Student: The target is a UspA domain-containing protein from Mytilus: MAGTGKLVLISVDGSKHADYALEFYAKQIKAPGDKLTLLHIPQLYSMKDASPGIMQDLMQKMKAGADEMKARYVAKMAELGLQGDVQIGFGDPGEQICAFAAKTHAAIIIMGTRGLGAIRRTIMGSVSDYVLHHSHVPVLICHN

The starting nanobody, numbered sequentially, is: EVQLVESGGGLVQAGGSLRLSCVASGIDLEGQMMAWYRQPPGNERDWVATIMGGIKYYADSVKGRFTVSRDNAKNTLYLQMNSLEPEDTATYYCWDFQSDIWGQGTLVTVSS

Predicted structure:
């Protein structure tokens, strides 16, 4: 089978819902030759509201958080027997997930129903809702 | 591998202008969070400006005088510096958030 690998994009944020989506991929979706990218988009609202005078400290904190998130998911992938890379994106999460998938020609976007900050009374978080409605590639929402 | 190369520094009189460039290779700058920092002689490296998507942030000391921008076709980050003051004298560095790579720096000297 020549040229058979598909690019899989999984949105992750350290939440149990993102972890479940990754585990579901590993156990139920993974196929030989898959190219896996995990995309994390840090929450930026603290930077948007920050005064210019403290921006350096916020950037350093954001860098430390991004490094921790990369390390967490590299370790999680190794645990699950997965190989892939972890990328950090910037901007509005829903828009960035869709843009990244289009730019890389992802075959599918996989994500959880909610993220770290999701309100418990909603069935689907605002990011997953946005991606479902705006993606030009197939989207798999993993309900836990 | 990722490399960032700054240029455009030099000697300029107070009140003058310079445009710094940071050419990237090994990474596509589109969509990246990038920043300019500067290190005045004998001092620590200080943040100057950040560009993230279409959003730009500036240190108070340069706000209104400096403009950060990006040309995706040339894979180049710019810093337009106007109304330069002697305290703007520093080595200027560009930095890419994702790769955590710094350029080698370009020296700007502002004489009174």
């Amino acid at each position: 089978m020549a040229g058979t690998g598909k690019l899989v994009l999984i949105s992750v944020d350290g939440s149990k819902h993102a972890d479940y989506a990754l585990e579901f991929y590993a156990k139920q979706i993974k196929a030989p030759g898959d190219k896996l990218t995990l995309l994390h988009i840090p929450q930026l609202y603290s930077m948007k509201d920050a005064s210019p005078g403290i921006m350096q400290d916020l950037m350093q904190k954001m860098k430390a958080g991004a490094d921790e998130m990369k390390a967490r998911y590299v370790a999680k992938m190794a645990e699950l027997g997965l190989q892939g890379d972890v990328q950090i994106g910037f901007g509005d999460p829903g828009e960035q997930i869709c843009a990244f998938a289009a730019k890389t020609h992802a075959a599918i976007i996989i994500m959880g129903t909610r993220g770290l900050g999701a309100i418990r009374r909603t069935i689907m978080g605002s990011v997953s809702d946005y991606v479902l409605h705006h993606s030009h590639v197939p989207v798999l929402i993993c309900h836990n | 591998e990722v490399q960032l190369v700054e240029s455009g520094g030099g000697l300029v009189q107070a009140g003058g202008s310079l445009r710094l460039s940071c050419v990237a290779s090994g990474i596509d700058l589109e969509g990246q969070m990038m920043a300019w920092y500067r290190q005045p002689p004998g001092n620590e490296r200080d943040w100057v400006a950040t560009i993230m998507g279409g959003i730009k942030y500036y240190a108070d000391s340069v706000k209104g005088r400096f403009t950060v921008s990006r040309d995706n076709a040339k894979n180049t980050l710019y810093l337009q510096m106007n109304s330069l003051e002697p305290e703007d004298t520093a080595t200027y560095y560009c930095w890419d958030f994702q790769s955590d790579i710094w350029g080698q720096g370009t020296l700007v000297t502002v004489s009174s």

Tutor: However plausible they look, all the structures and binding effects here are predictions, not measurements.

Student: Determine whether predicted binding rises after Y57D.

Tutor: No, it falls. The binder's Tyr57, in CDR2, lies against the target's Met47 and Met55. With aspartate, no reliable pose emerges, probably because a short, charged side chain suits those greasy methionines poorly.

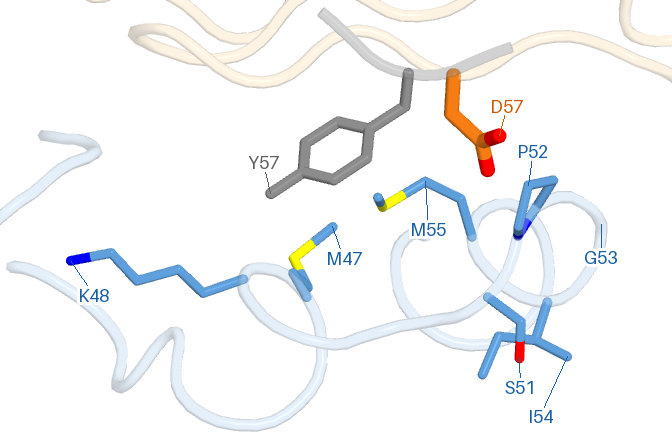
Y57D near target Met47 and Met55, with the old side chain gray, the new one orange and target residues blue. These views use one predicted model apiece and draw its polar contacts as dashes; some don't hold up in repeat predictions, and the text doesn't count them.

Student: Tell me whether M52V tends to improve or spoil predicted binding.

Tutor: It tends to improve it. In CDR2, methionine touches target Leu44 and Phe90, while valine keeps only Phe90, and binder Tyr37 picks up target Met59. A compact, less flexible hydrophobe may settle more easily here. This design becomes the incumbent.

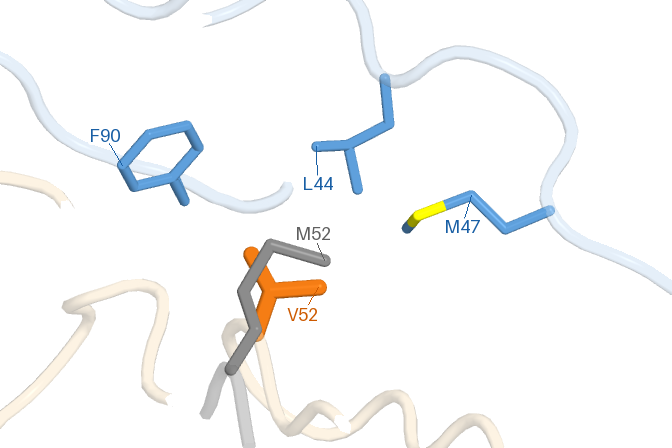
M52V beside target Leu44, Met47 and Phe90.

Student: Is the binder predicted to bind better with F97M?

Tutor: Yes, better, so we keep it. This CDR3 position holds on to target Lys63 and Phe90 but gives up Met62 and Ala66. Binder Gln98 gains Phe90, while Tyr37 loses Met59. The contacts alone don't explain the improvement.

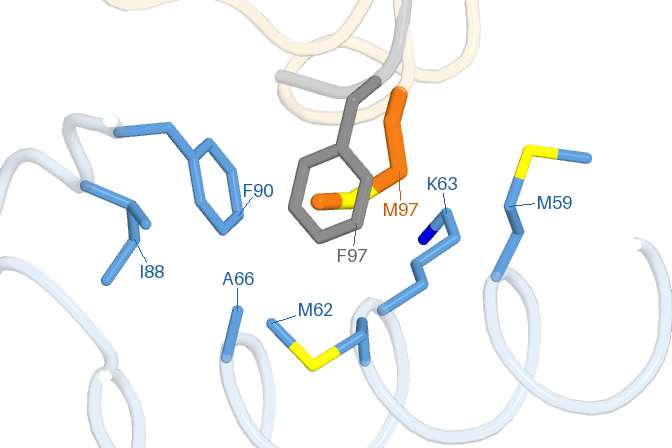
F97M among target Met62, Lys63, Ala66 and Phe90.

Student: Determine whether modelled binding rises after M33L.

Tutor: No, it falls. In the incumbent, CDR1's Met33 nestles among target Met47, Met59, Met62 and Phe90. Leucine misses Met47, and binder Trp47 loses target Gln56. Methionine's longer, unbranched chain probably fills this space better.

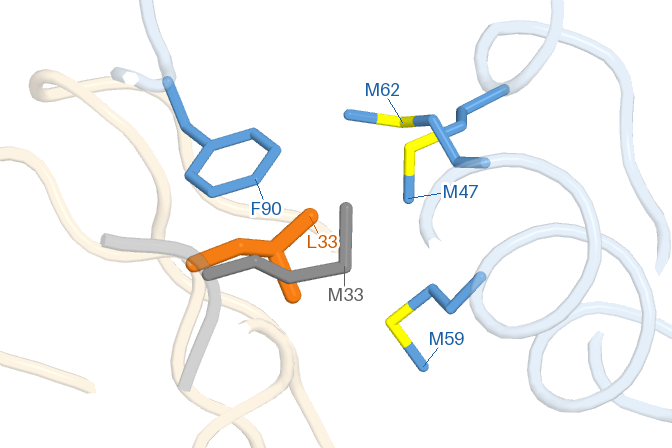
M33L among target Met47, Met59, Met62 and Phe90.

Student: Do D28S and Q32E together improve or spoil predicted binding?

Tutor: They spoil it badly, leaving no dependable pose. In CDR1, Asp28 forms a salt bridge with target Lys103, and Gln32 grazes target Ile88 and Phe90. Losing the bridge or placing charge beside hydrophobes could each be responsible.

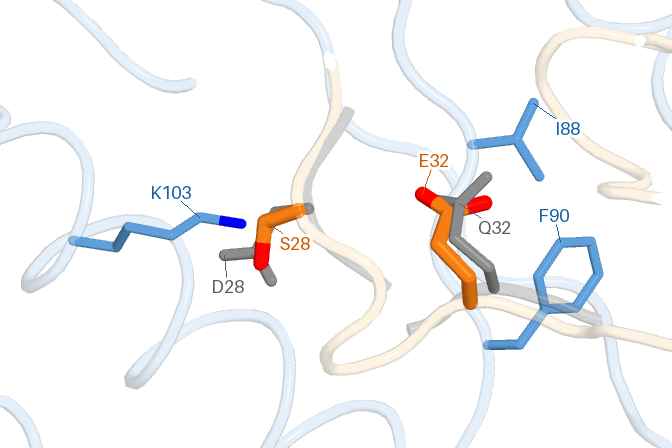
D28S and Q32E with target Ile88, Phe90 and Lys103.

Student: Should the binder bind better with G31D and M33P?

Tutor: No, the prediction is worse. CDR1's Gly31 makes a backbone-to-backbone hydrogen bond with target Phe90, whereas aspartate only brushes the surface. Proline at 33 retains Phe90 but loses the target methionines, and the pose shifts. Either edit could be the cause.

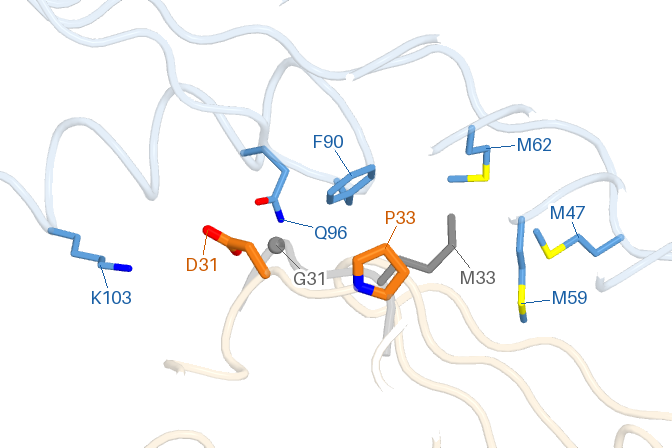
G31D and M33P near target Met59, Met62, Phe90 and Gln96.

Student: Determine whether computed binding rises after T50G.

Tutor: No, it falls sharply. CDR2's Thr50 rests on target Met59, and glycine yields no trustworthy pose. Removing the side chain may leave a cavity and loosen the binder's strand.

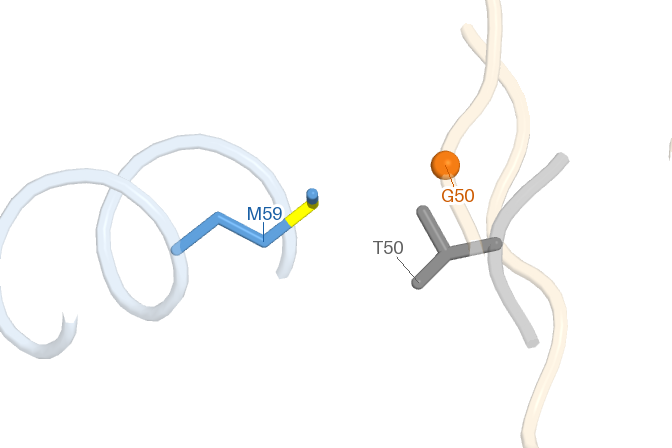
T50G beside target Met59.

Student: Tell me whether G31A with I55R improves or spoils predicted binding.

Tutor: The pair improves it and joins the incumbent. Ala31 preserves the backbone bond to target Phe90. In CDR2, Ile55 has no steady partner, but arginine lies along target Leu44 and forms a salt bridge with Asp92. Binder Glu30 gains a backbone hydrogen bond with target Gln96, and binder Trp95 and Met97 reach Met59, though Trp47 and Asp100 lose contacts. The bridge is a plausible contributor, but this design cannot separate the edits.

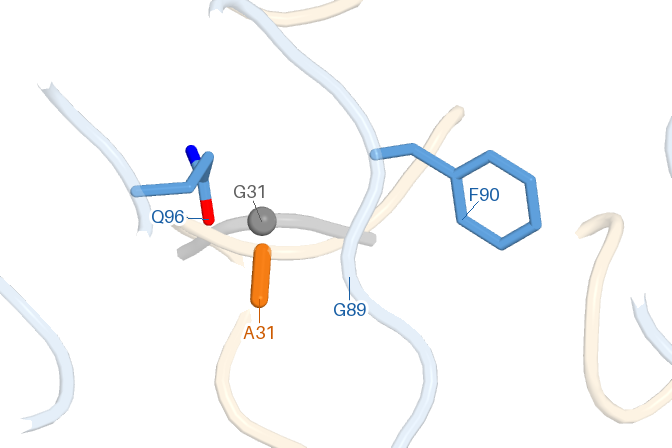
G31A beside target Gly89, Phe90 and Gln96.

Student: Is binding expected to be better with D28G and Y57T?

Tutor: No, worse. Neither new residue holds the target steadily, so Asp28's bridge to target Lys103 and Tyr57's packing on target Met47, Lys48 and Met55 both go. The binder shifts and loses Ala31's backbone bond too. The blame cannot be divided.

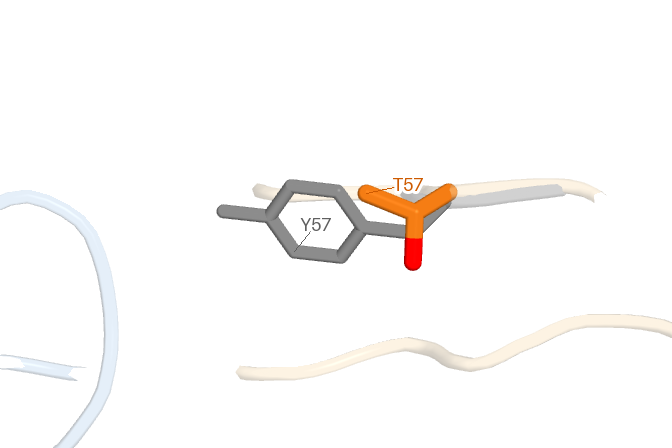
Y57T, with the old binder laid onto the new pose and no target residue close enough to draw.

Student: Determine whether predicted binding rises after Q32R.

Tutor: No, it falls. Both side chains only skim target Phe90, but binder Gln98 loses its hydrogen bond to the backbone of target Ile88. The effect may be indirect, with arginine disturbing nearby CDR3.

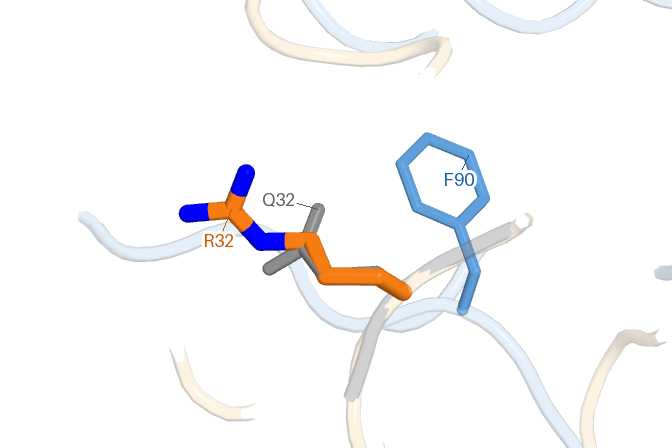
Q32R beside target Phe90.

Student: Does V52D tend to improve or spoil modelled binding?

Tutor: It spoils it severely. The incumbent's Val52 sits against target Leu44 and Phe90, and aspartate gives no credible pose. Methionine and valine both fit here, which suggests that burying a charge is the problem.

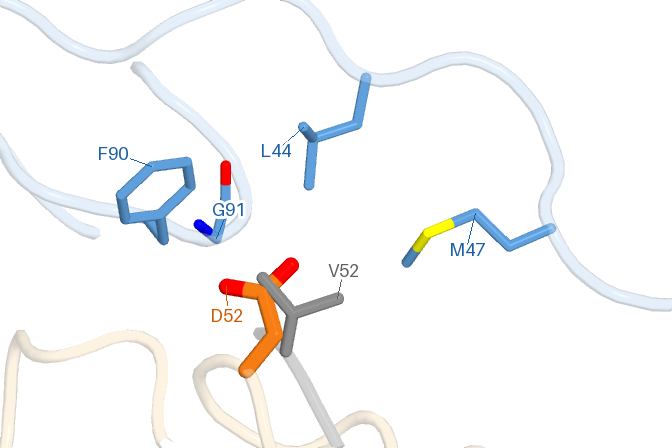
V52D near target Leu44, Met47 and Phe90.

Student: Is the binder predicted to bind better with A31P and R55I?

Tutor: No, far worse, with no convincing pose. Isoleucine cannot make Arg55's bridge to target Asp92. Proline lacks an amide hydrogen and constrains the backbone, which may disrupt Ala31's pairing with target Phe90. Earlier designs dock with Ile55, so proline is the likelier culprit, though it is never tried alone.

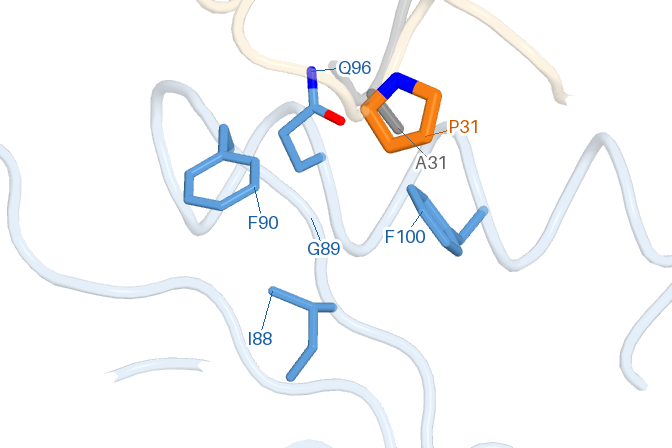
A31P beside target Gly89, Phe90 and Gln96.

Student: Determine whether computed binding rises after R55F.

Tutor: No, it falls. Phenylalanine leans on target Lys48, abandoning Leu44 and the Asp92 bridge. Binder Trp47 regains contacts, but Glu30, Trp95 and Met97 lose their recent gains. This single edit supports arginine's value, probably as a long chain with a charged tip.

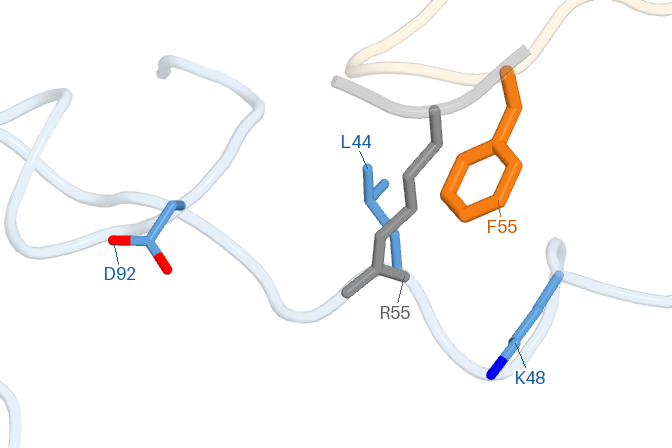
R55F near target Leu44, Lys48 and Asp92.

Student: Tell me whether G53Y improves or spoils predicted binding.

Tutor: It spoils it greatly. CDR2's Gly53 just brushes target Phe90 and Gly91. Tyrosine meets target Gly91 and Gln96 and hydrogen-bonds to Glu95, but binder Glu30, Arg55 and Met97 each lose a contact. Its bulk may prop the interface open.

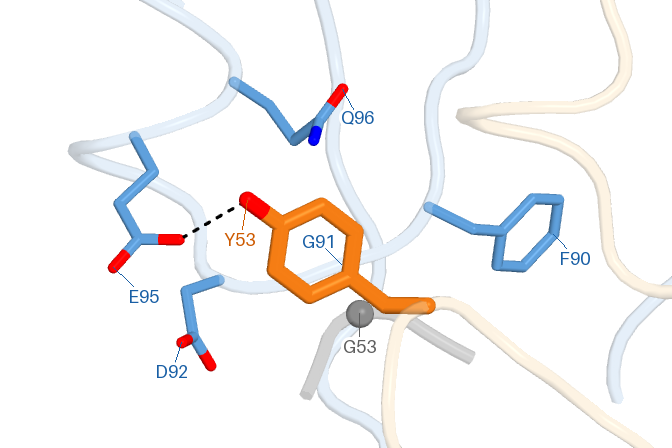
G53Y near target Gly91, Glu95 and Gln96.

Student: Should the binder bind better with G53R and Y57L?

Tutor: No, the prediction is much worse. Arg53 presses on target Phe90, and Leu57 keeps target Met47 and Met55 but not Lys48. The pose moves, breaking the backbone bonds of binder Glu30 and Ala31. Crowding at 53 would fit the tyrosine result, though leucine may contribute.

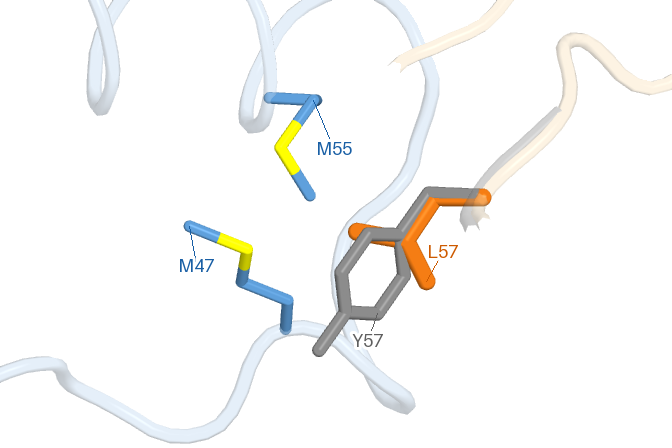
Y57L near target Met47 and Met55, with the old binder laid onto the new pose.

Student: Which design is best overall?

Tutor: The incumbent, carrying G31A, M52V, I55R and F97M, is predicted to bind far better than the start, with a confidently modelled interface: EVQLVESGGGLVQAGGSLRLSCVASGIDLEAQMMAWYRQPPGNERDWVATIVGGRKYYADSVKGRFTVSRDNAKNTLYLQMNSLEPEDTATYYCWDMQSDIWGQGTLVTVSS

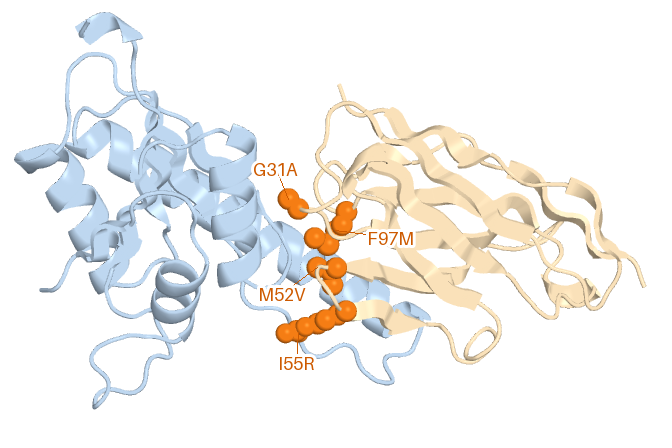
The final complex, with the target pale blue, the binder pale orange and the changed side chains as orange spheres.

Student: What does this target want from a binder?

Tutor: The predictions favor hydrophobic cover for the target's Phe90 and its helical Met55, Met59 and Met62. On the binder, that means methionines at 33 and 97, compact Val52 and aromatic Tyr57, supported by Trp47, Thr50 and Trp95. Around that core, they favor Arg55 pairing with target Asp92, acidic Asp28 and Glu30 facing target Lys103, and hydrogen bonds from a small residue at 31 and from Gln98 to the target's backbone at Phe90 and Ile88. They disfavor aspartate at 52 or 57, arginine at 32, bulk in place of Gly53, removal of Thr50's side chain and, less certainly, proline at 31 or 33.